How can a binder grip a surface where strand backbone, charged side chains and aromatic rings lie side by side? Backbone needs hydrogen-bond partners, charges need compensation, and rings need nonpolar cover. That is the problem posed by this site on an S-protein homolog from Linum. The structures here are all computed, so every effect on binding is a prediction and none is a measurement.

Target sequence: MVIHKKLQFAAVLLATVVAALATNQPDNLPNELTVHVISNLRDKILIVHCQSESFDLGARVLEIGRGFSWGFRRKFNTHFRCDLAVEDKRLTVDAFVNGGTYRKYIYVRDSGVYGEDLIAVWRQI

Starting binder, a 67-residue miniprotein: DEFFDLPDGIFYEQPEYEDRDPNRRRRPDYLALFDANGRLLAFIPGRNDDEMRALFRAAVARILAAR

Predicted starting complex, target first:
Amino acid sequence: MVIHKKLQFAAVLLATVVAALATNQPDNLPNELTVHVISNLRDKILIVHCQSESFDLGARVLEIGRGFSWGFRRKFNTHFRCDLAVEDKRLTVDAFVNGGTYRKYIYVRDSGVYGEDLIAVWRQI
Amino acid sequence: DEFFDLPDGIFYEQPEYEDRDPNRRRRPDYLALFDANGRLLAFIPGRNDDEMRALFRAAVARILAAR
């Protein structure tokens, strides 16, 4: 039932007052957003460092098939960026921008970094 | 807000796994709460969803009470 919470982030965007009157769906406007970073690298370790102006998640190492997600309280101007490194390649991506309600999934693959579509391709460092 | 009842300056993290089946449910092994500088404030071991929500709420309450 974790899917229930994720799907509701987009739906809750519509109305705070209406959400207060709703009954069986969690009525939360998403004060909380989640970003999910998942390694789909075939045989390489991913080094990732995500941060915003307010939060520094620290650098971490993701082994093959692993990832992490974080949740934070939505603020007016929250912006997360992630620095990604795989061997001698690196990339910086915007993991979260603007004040929208989002469950953001980011997949790091051998060919590049993907959300719903390709976000960026690797660059030699 | 009340959905996870997160106070200001706190974020949580949980592990993720490669999703090879779009219908397979993600199950976190833990949920960890941190302050804005990444200092660990609480660690919630993996349980079923209802238990983890209860432990999460209790941890947030303790963190707020200690402020």

The binder's first strand pairs with the target's backbone at G67, S69 and G71, with loops adding contacts at both ends. Every mutation is in the binder, and each trial is compared with the running best, initially this starting design.

What happens when E16Q turns an acid in the first strand into an amide? The result is a large predicted loss. E16 hydrogen-bonds to target H36 and S69 and pairs its backbone with G67, whereas the variant has no reliable placement. Glutamine is nearly the same size, so the carboxylate's charge or its paired acceptor oxygens probably matter.

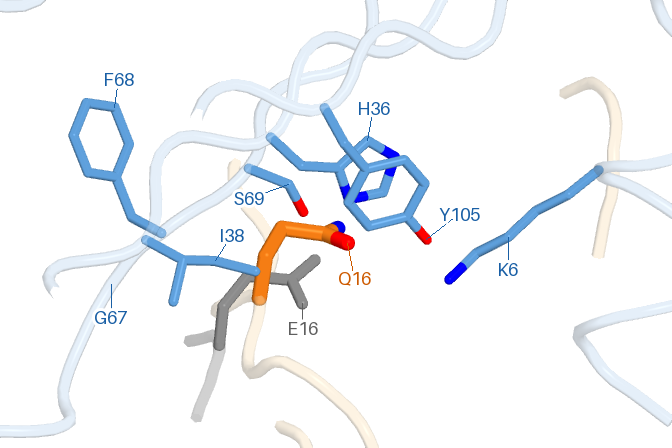
E16Q is overlaid on the earlier pose near target H36 and S69, with the old side chain gray, the new one orange and target residues blue. Dashes in these pictures mark polar contacts in a single prediction; the description keeps to bonds found in a majority of the models.

How does E18I fare, in the loop just past that strand? It gives a predicted loss. E18 lies against target G65 and makes a backbone hydrogen bond with it, but the variant's binding mode is uncertain. Isoleucine could make that bond too, so the contacts leave the cause open.

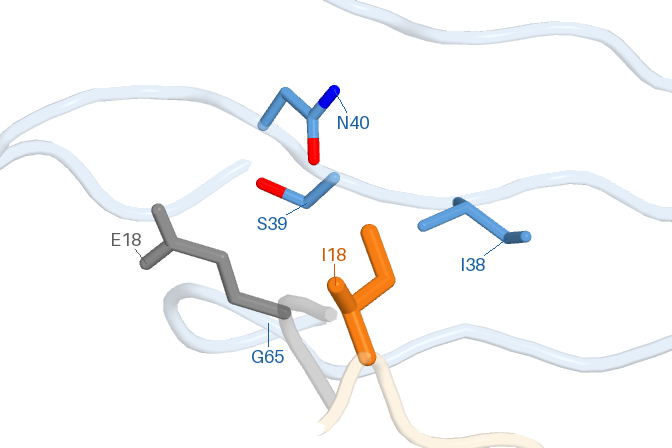
E18I is shown near target I38, N40 and G65.

What does L6H do in the N-terminal loop? A predicted loss follows. L6 rests on target E32 and F72, and with histidine the model finds no convincing complex. A polar ring is probably a poorer neighbor for phenylalanine than an aliphatic chain is.

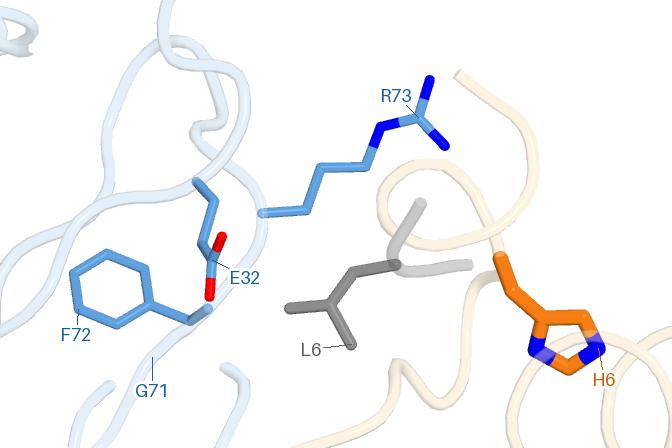
L6H is overlaid on the earlier pose beside target E32 and F72.

What comes of reversing a charge in the first strand with E13K? The predicted loss is large. E13 forms a salt bridge with target R60, while the lysine variant cannot be placed with confidence. Replacing attraction with repulsion is the likely cause.

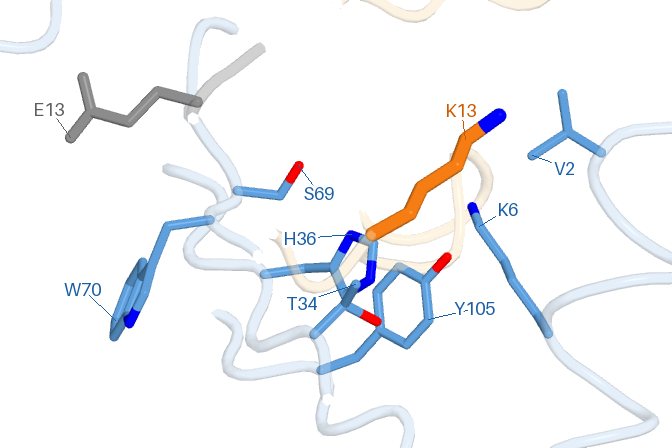
E13K is overlaid on the earlier pose, with target T34, S69 and W70 drawn.

And Q14F, one position along? It brings a large predicted gain and becomes the running best. F14 keeps the backbone hydrogen bond to target S69 and adds packing against H36 and S69. The binder shifts, and its E16 stops packing on H36. The ring may help by covering this part of the sheet, though the shift makes that hard to establish.

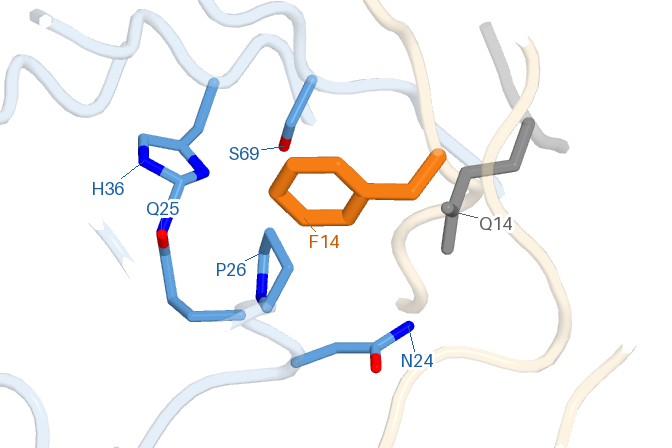
Q14F is shown with target H36 and S69.

What do D1G and F3W do together in the N-terminal loop? They produce a large predicted loss. Neither D1 nor F3 holds a lasting contact in the running best, yet the variant has no dependable pose. The contacts do not explain this, and neither mutation can be singled out.

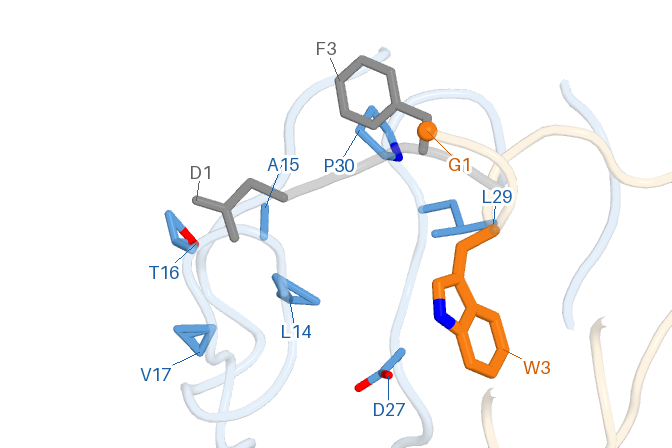
D1G and F3W are overlaid on the earlier pose near target D27, L29 and P30.

How about R20F with R26K, in the loop after the first strand? This pair yields a predicted loss. R20 has no consistent partner, whereas F20 reaches target I38 and Y105. Meanwhile, K26 lacks the contact R26 makes with target N24, and the binder moves. New nonpolar contact does not guarantee a better design, though the two effects cannot be separated.

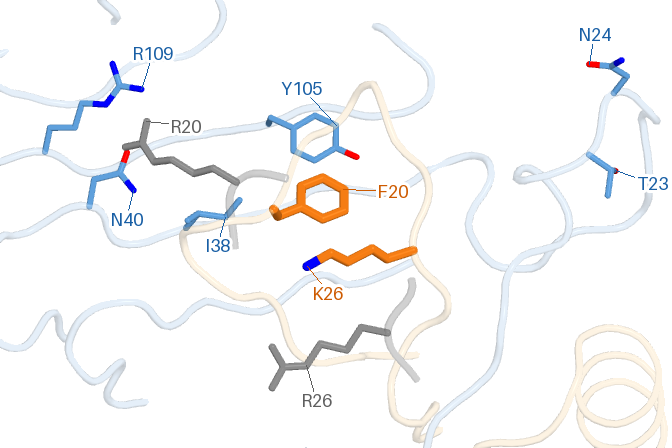
R20F and R26K are shown with target N24, I38 and Y105.

What if L6I moves a methyl branch closer to the backbone? The answer is a predicted gain, and this design becomes the running best. In the preceding pose, L6 packs against target F72 and has a backbone hydrogen bond to R73. I6 keeps both and also packs against E32 and R73, while a shift brings binder F3 onto target E32. Isoleucine stays nonpolar, unlike histidine, and its shape seems to seat the loop better.

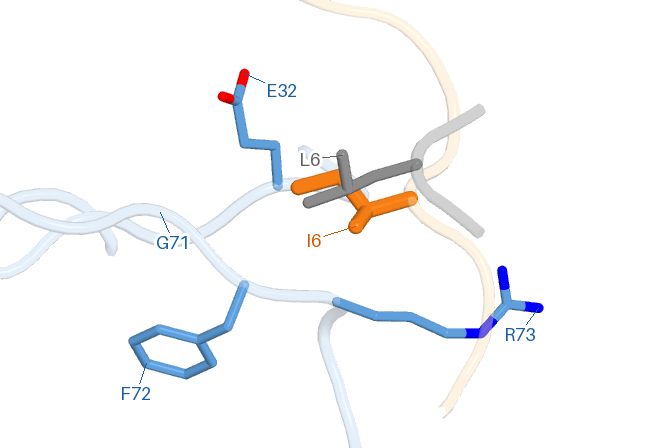
L6I is shown among target E32, F72 and R73.

Where does F3H lead, in the same loop? It leads to a large predicted loss. F3 rests on target E32, but H3 finds no stable partner. The binder repositions and makes some new contacts, while losing others, including the salt bridge from its D8 to target R73. A smaller, more polar ring may hold this loop less well.

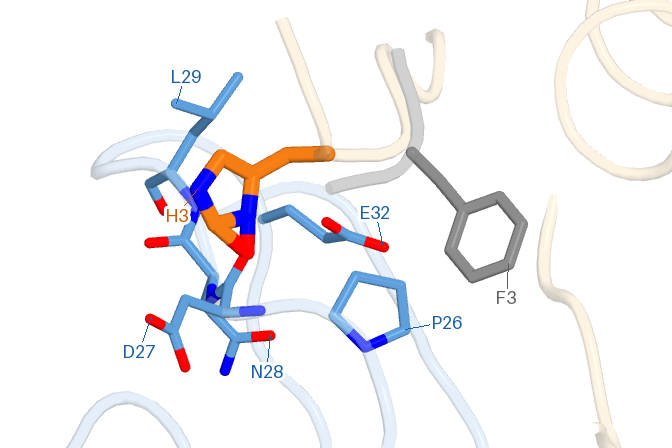
F3H is shown near target L29 and E32, with the old binder overlaid on the new pose.

What is the effect of adding a hydroxyl in the first strand with F11Y? A large predicted loss results. F11 packs against target F55 and L57, whereas Y11 keeps F55 and trades L57 for F72. The pose changes, with some contacts forming elsewhere, but binder F3 leaves target E32 and binder D8 loses its salt bridge to target R73. The hydroxyl may be awkward to accommodate among these nonpolar residues.

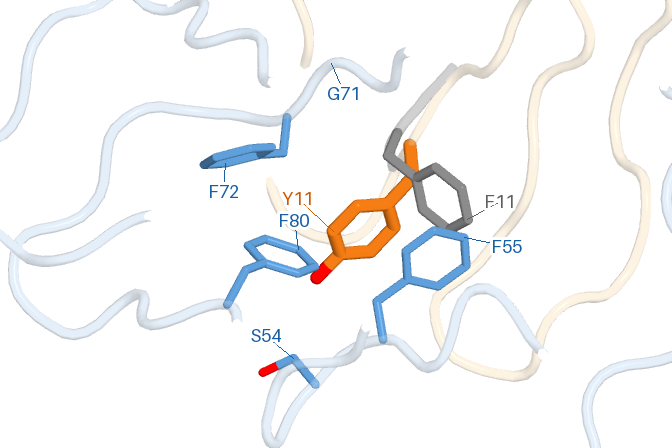
F11Y is shown with target F55 and F72, with the old binder overlaid on the new pose.

What does E16L do in the first strand? It causes a large predicted loss. E16's side-chain hydrogen bonds to target H36 and S69 are impossible for leucine, and no trustworthy pose emerges. Together with the glutamine result, this suggests a preference for the carboxylate itself.

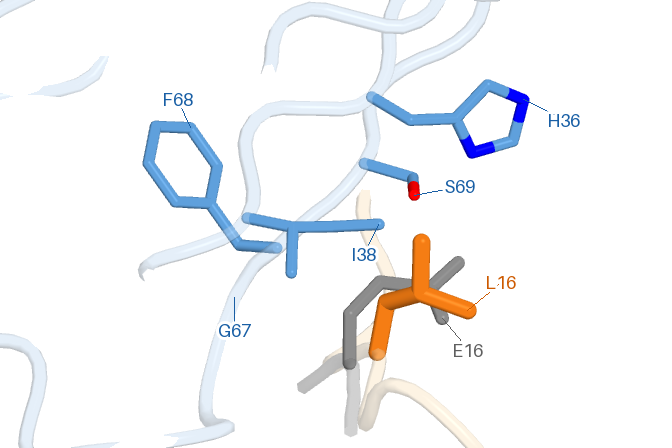
E16L is shown beside target H36, F68 and S69.

How does the loop mutation P7L combine with F11Y? The combination shows a large predicted loss. P7 only grazes target R73, while F11 covers F55 and L57, and the variant's position is unresolved. F11Y alone gives a large predicted loss, so this says little about leucine at position 7.

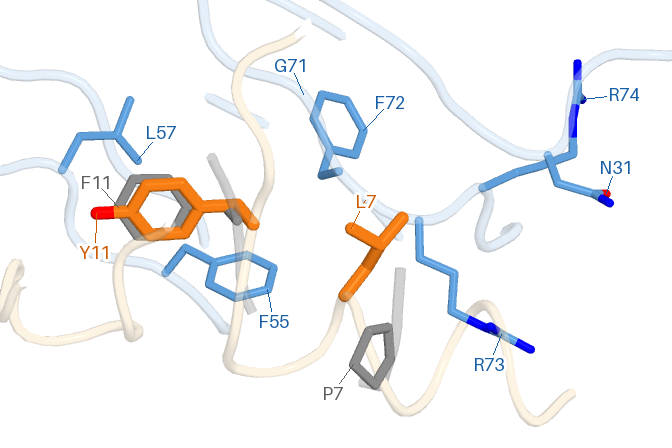
P7L and F11Y are overlaid on the earlier pose near target F55, L57 and R73.

What about F3H together with Y12F in the first strand? Here the predicted loss is large. F3 and Y12 both lie against target E32, and Y12 also hydrogen-bonds to it. The variant is not docked with any certainty. Phenylalanine lacks the hydroxyl for that bond, but F3H alone could account for the outcome.

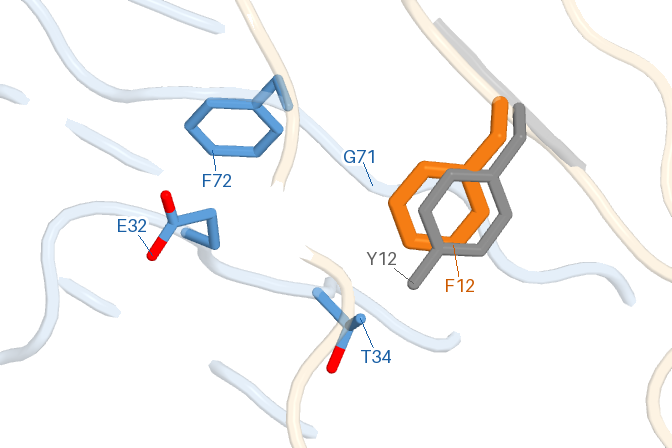
Y12F is shown with target E32, T34 and G71.

What does F3Y do to the N-terminal loop? The prediction is essentially unchanged, and the running best keeps F3. Y3 retains the packing on target E32 and also reaches P30 and R103. A six-membered ring appears to suit this spot with or without a hydroxyl, and the extra contacts bring no evident benefit.

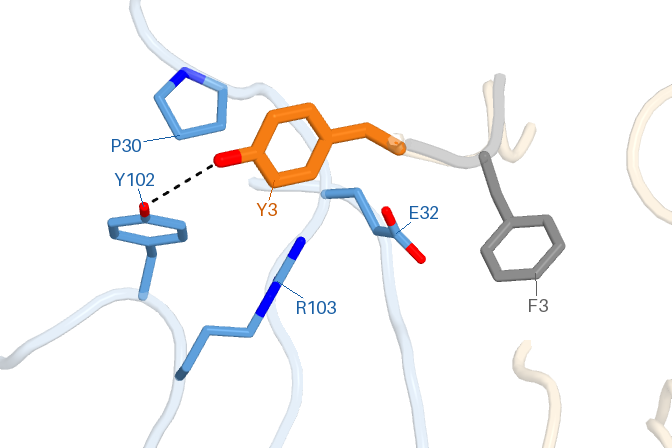
F3Y is shown among target P30, E32, Y102 and R103.

How does a bigger ring in the first strand, Y12W, perform? It comes out as a large predicted loss. Y12 hydrogen-bonds to target E32, lies over G71 and pairs with its backbone, whereas the tryptophan variant has no credible pose. An indole may be unable to both fit over the glycine and reach the acid.

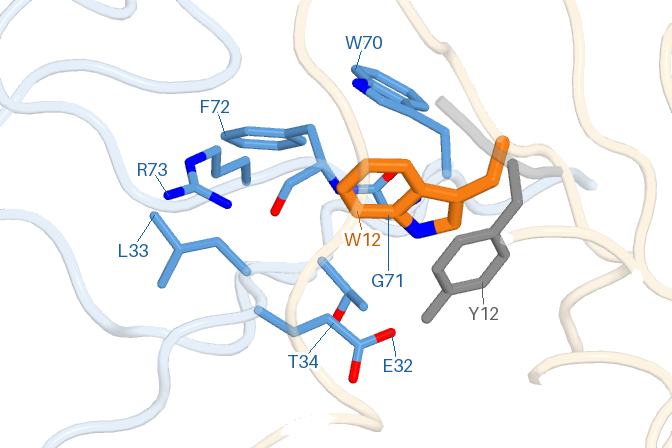
Y12W is overlaid on the earlier pose near target E32 and G71.

And a smaller side chain, with Y12T? This too is a large predicted loss, and the complex is poorly defined. Threonine has a hydroxyl, but probably lacks the length to reach target E32 and has no ring to cover G71. Tyrosine's particular geometry seems to matter.

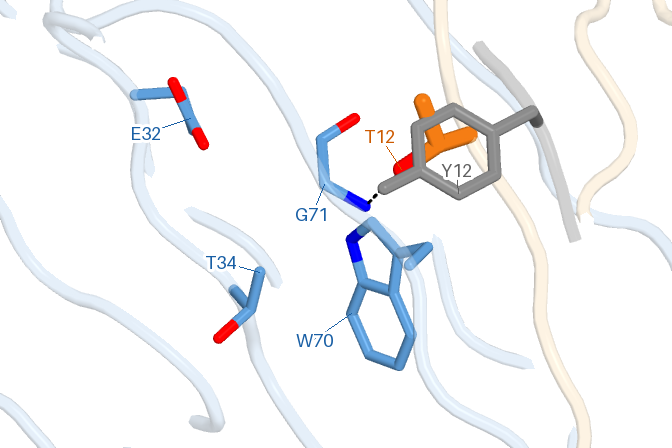
Y12T is shown with target E32, T34 and G71.

What follows from F4L in the N-terminal loop together with F14Q, which restores the starting residue? They deliver a predicted gain, and both enter the running best. F4 has no persistent contact, but L4 packs against target E32 and makes a backbone hydrogen bond to it. Q14 gives up packing on target S69 but keeps the backbone bond. Binder I6 gains a backbone bond to target N31, while a few contacts disappear, including binder F11's with target L57. A better-seated loop is a plausible explanation, but neither mutation is isolated. F14, despite its earlier predicted gain, is not required in this setting.

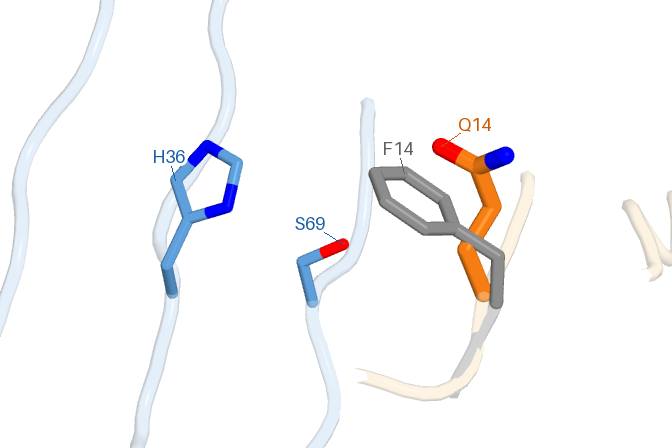
F14Q is shown beside target H36 and S69.

This design is the best overall. It differs from the start only by F4L and L6I, with a large predicted gain and a confidently modeled interface.

Final sequence: DEFLDIPDGIFYEQPEYEDRDPNRRRRPDYLALFDANGRLLAFIPGRNDDEMRALFRAAVARILAAR

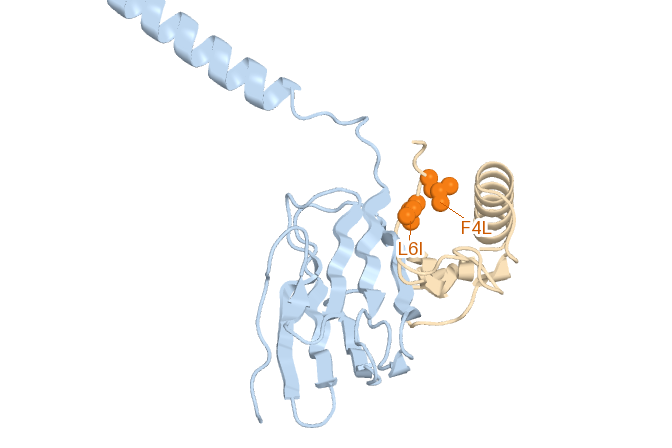
The final complex shows the target in pale blue, the binder in pale orange and the side chains that differ from the start as orange spheres.

The predictions favor a binder strand paired with the target's G67–G71 stretch and carrying specific side chains. They prefer phenylalanine at binder position 11 against target F55, and tyrosine at 12 to cover target G71 and hydrogen-bond to E32. Glutamate is favored at 13, opposite target R60, and at 16, for target H36 and S69. Position 14 bonds through its backbone and can hold glutamine or phenylalanine, depending on context.

In the N-terminal loop, the models favor phenylalanine or tyrosine at binder position 3 and isoleucine at 6, the latter against target E32, F72 and R73. Leucine at 4 is supported only alongside F14Q. The predictions argue against histidine at 3 or 6, tyrosine at 11, tryptophan or threonine at 12, isoleucine at 18, and reversing the charge at 13 or removing it at 16.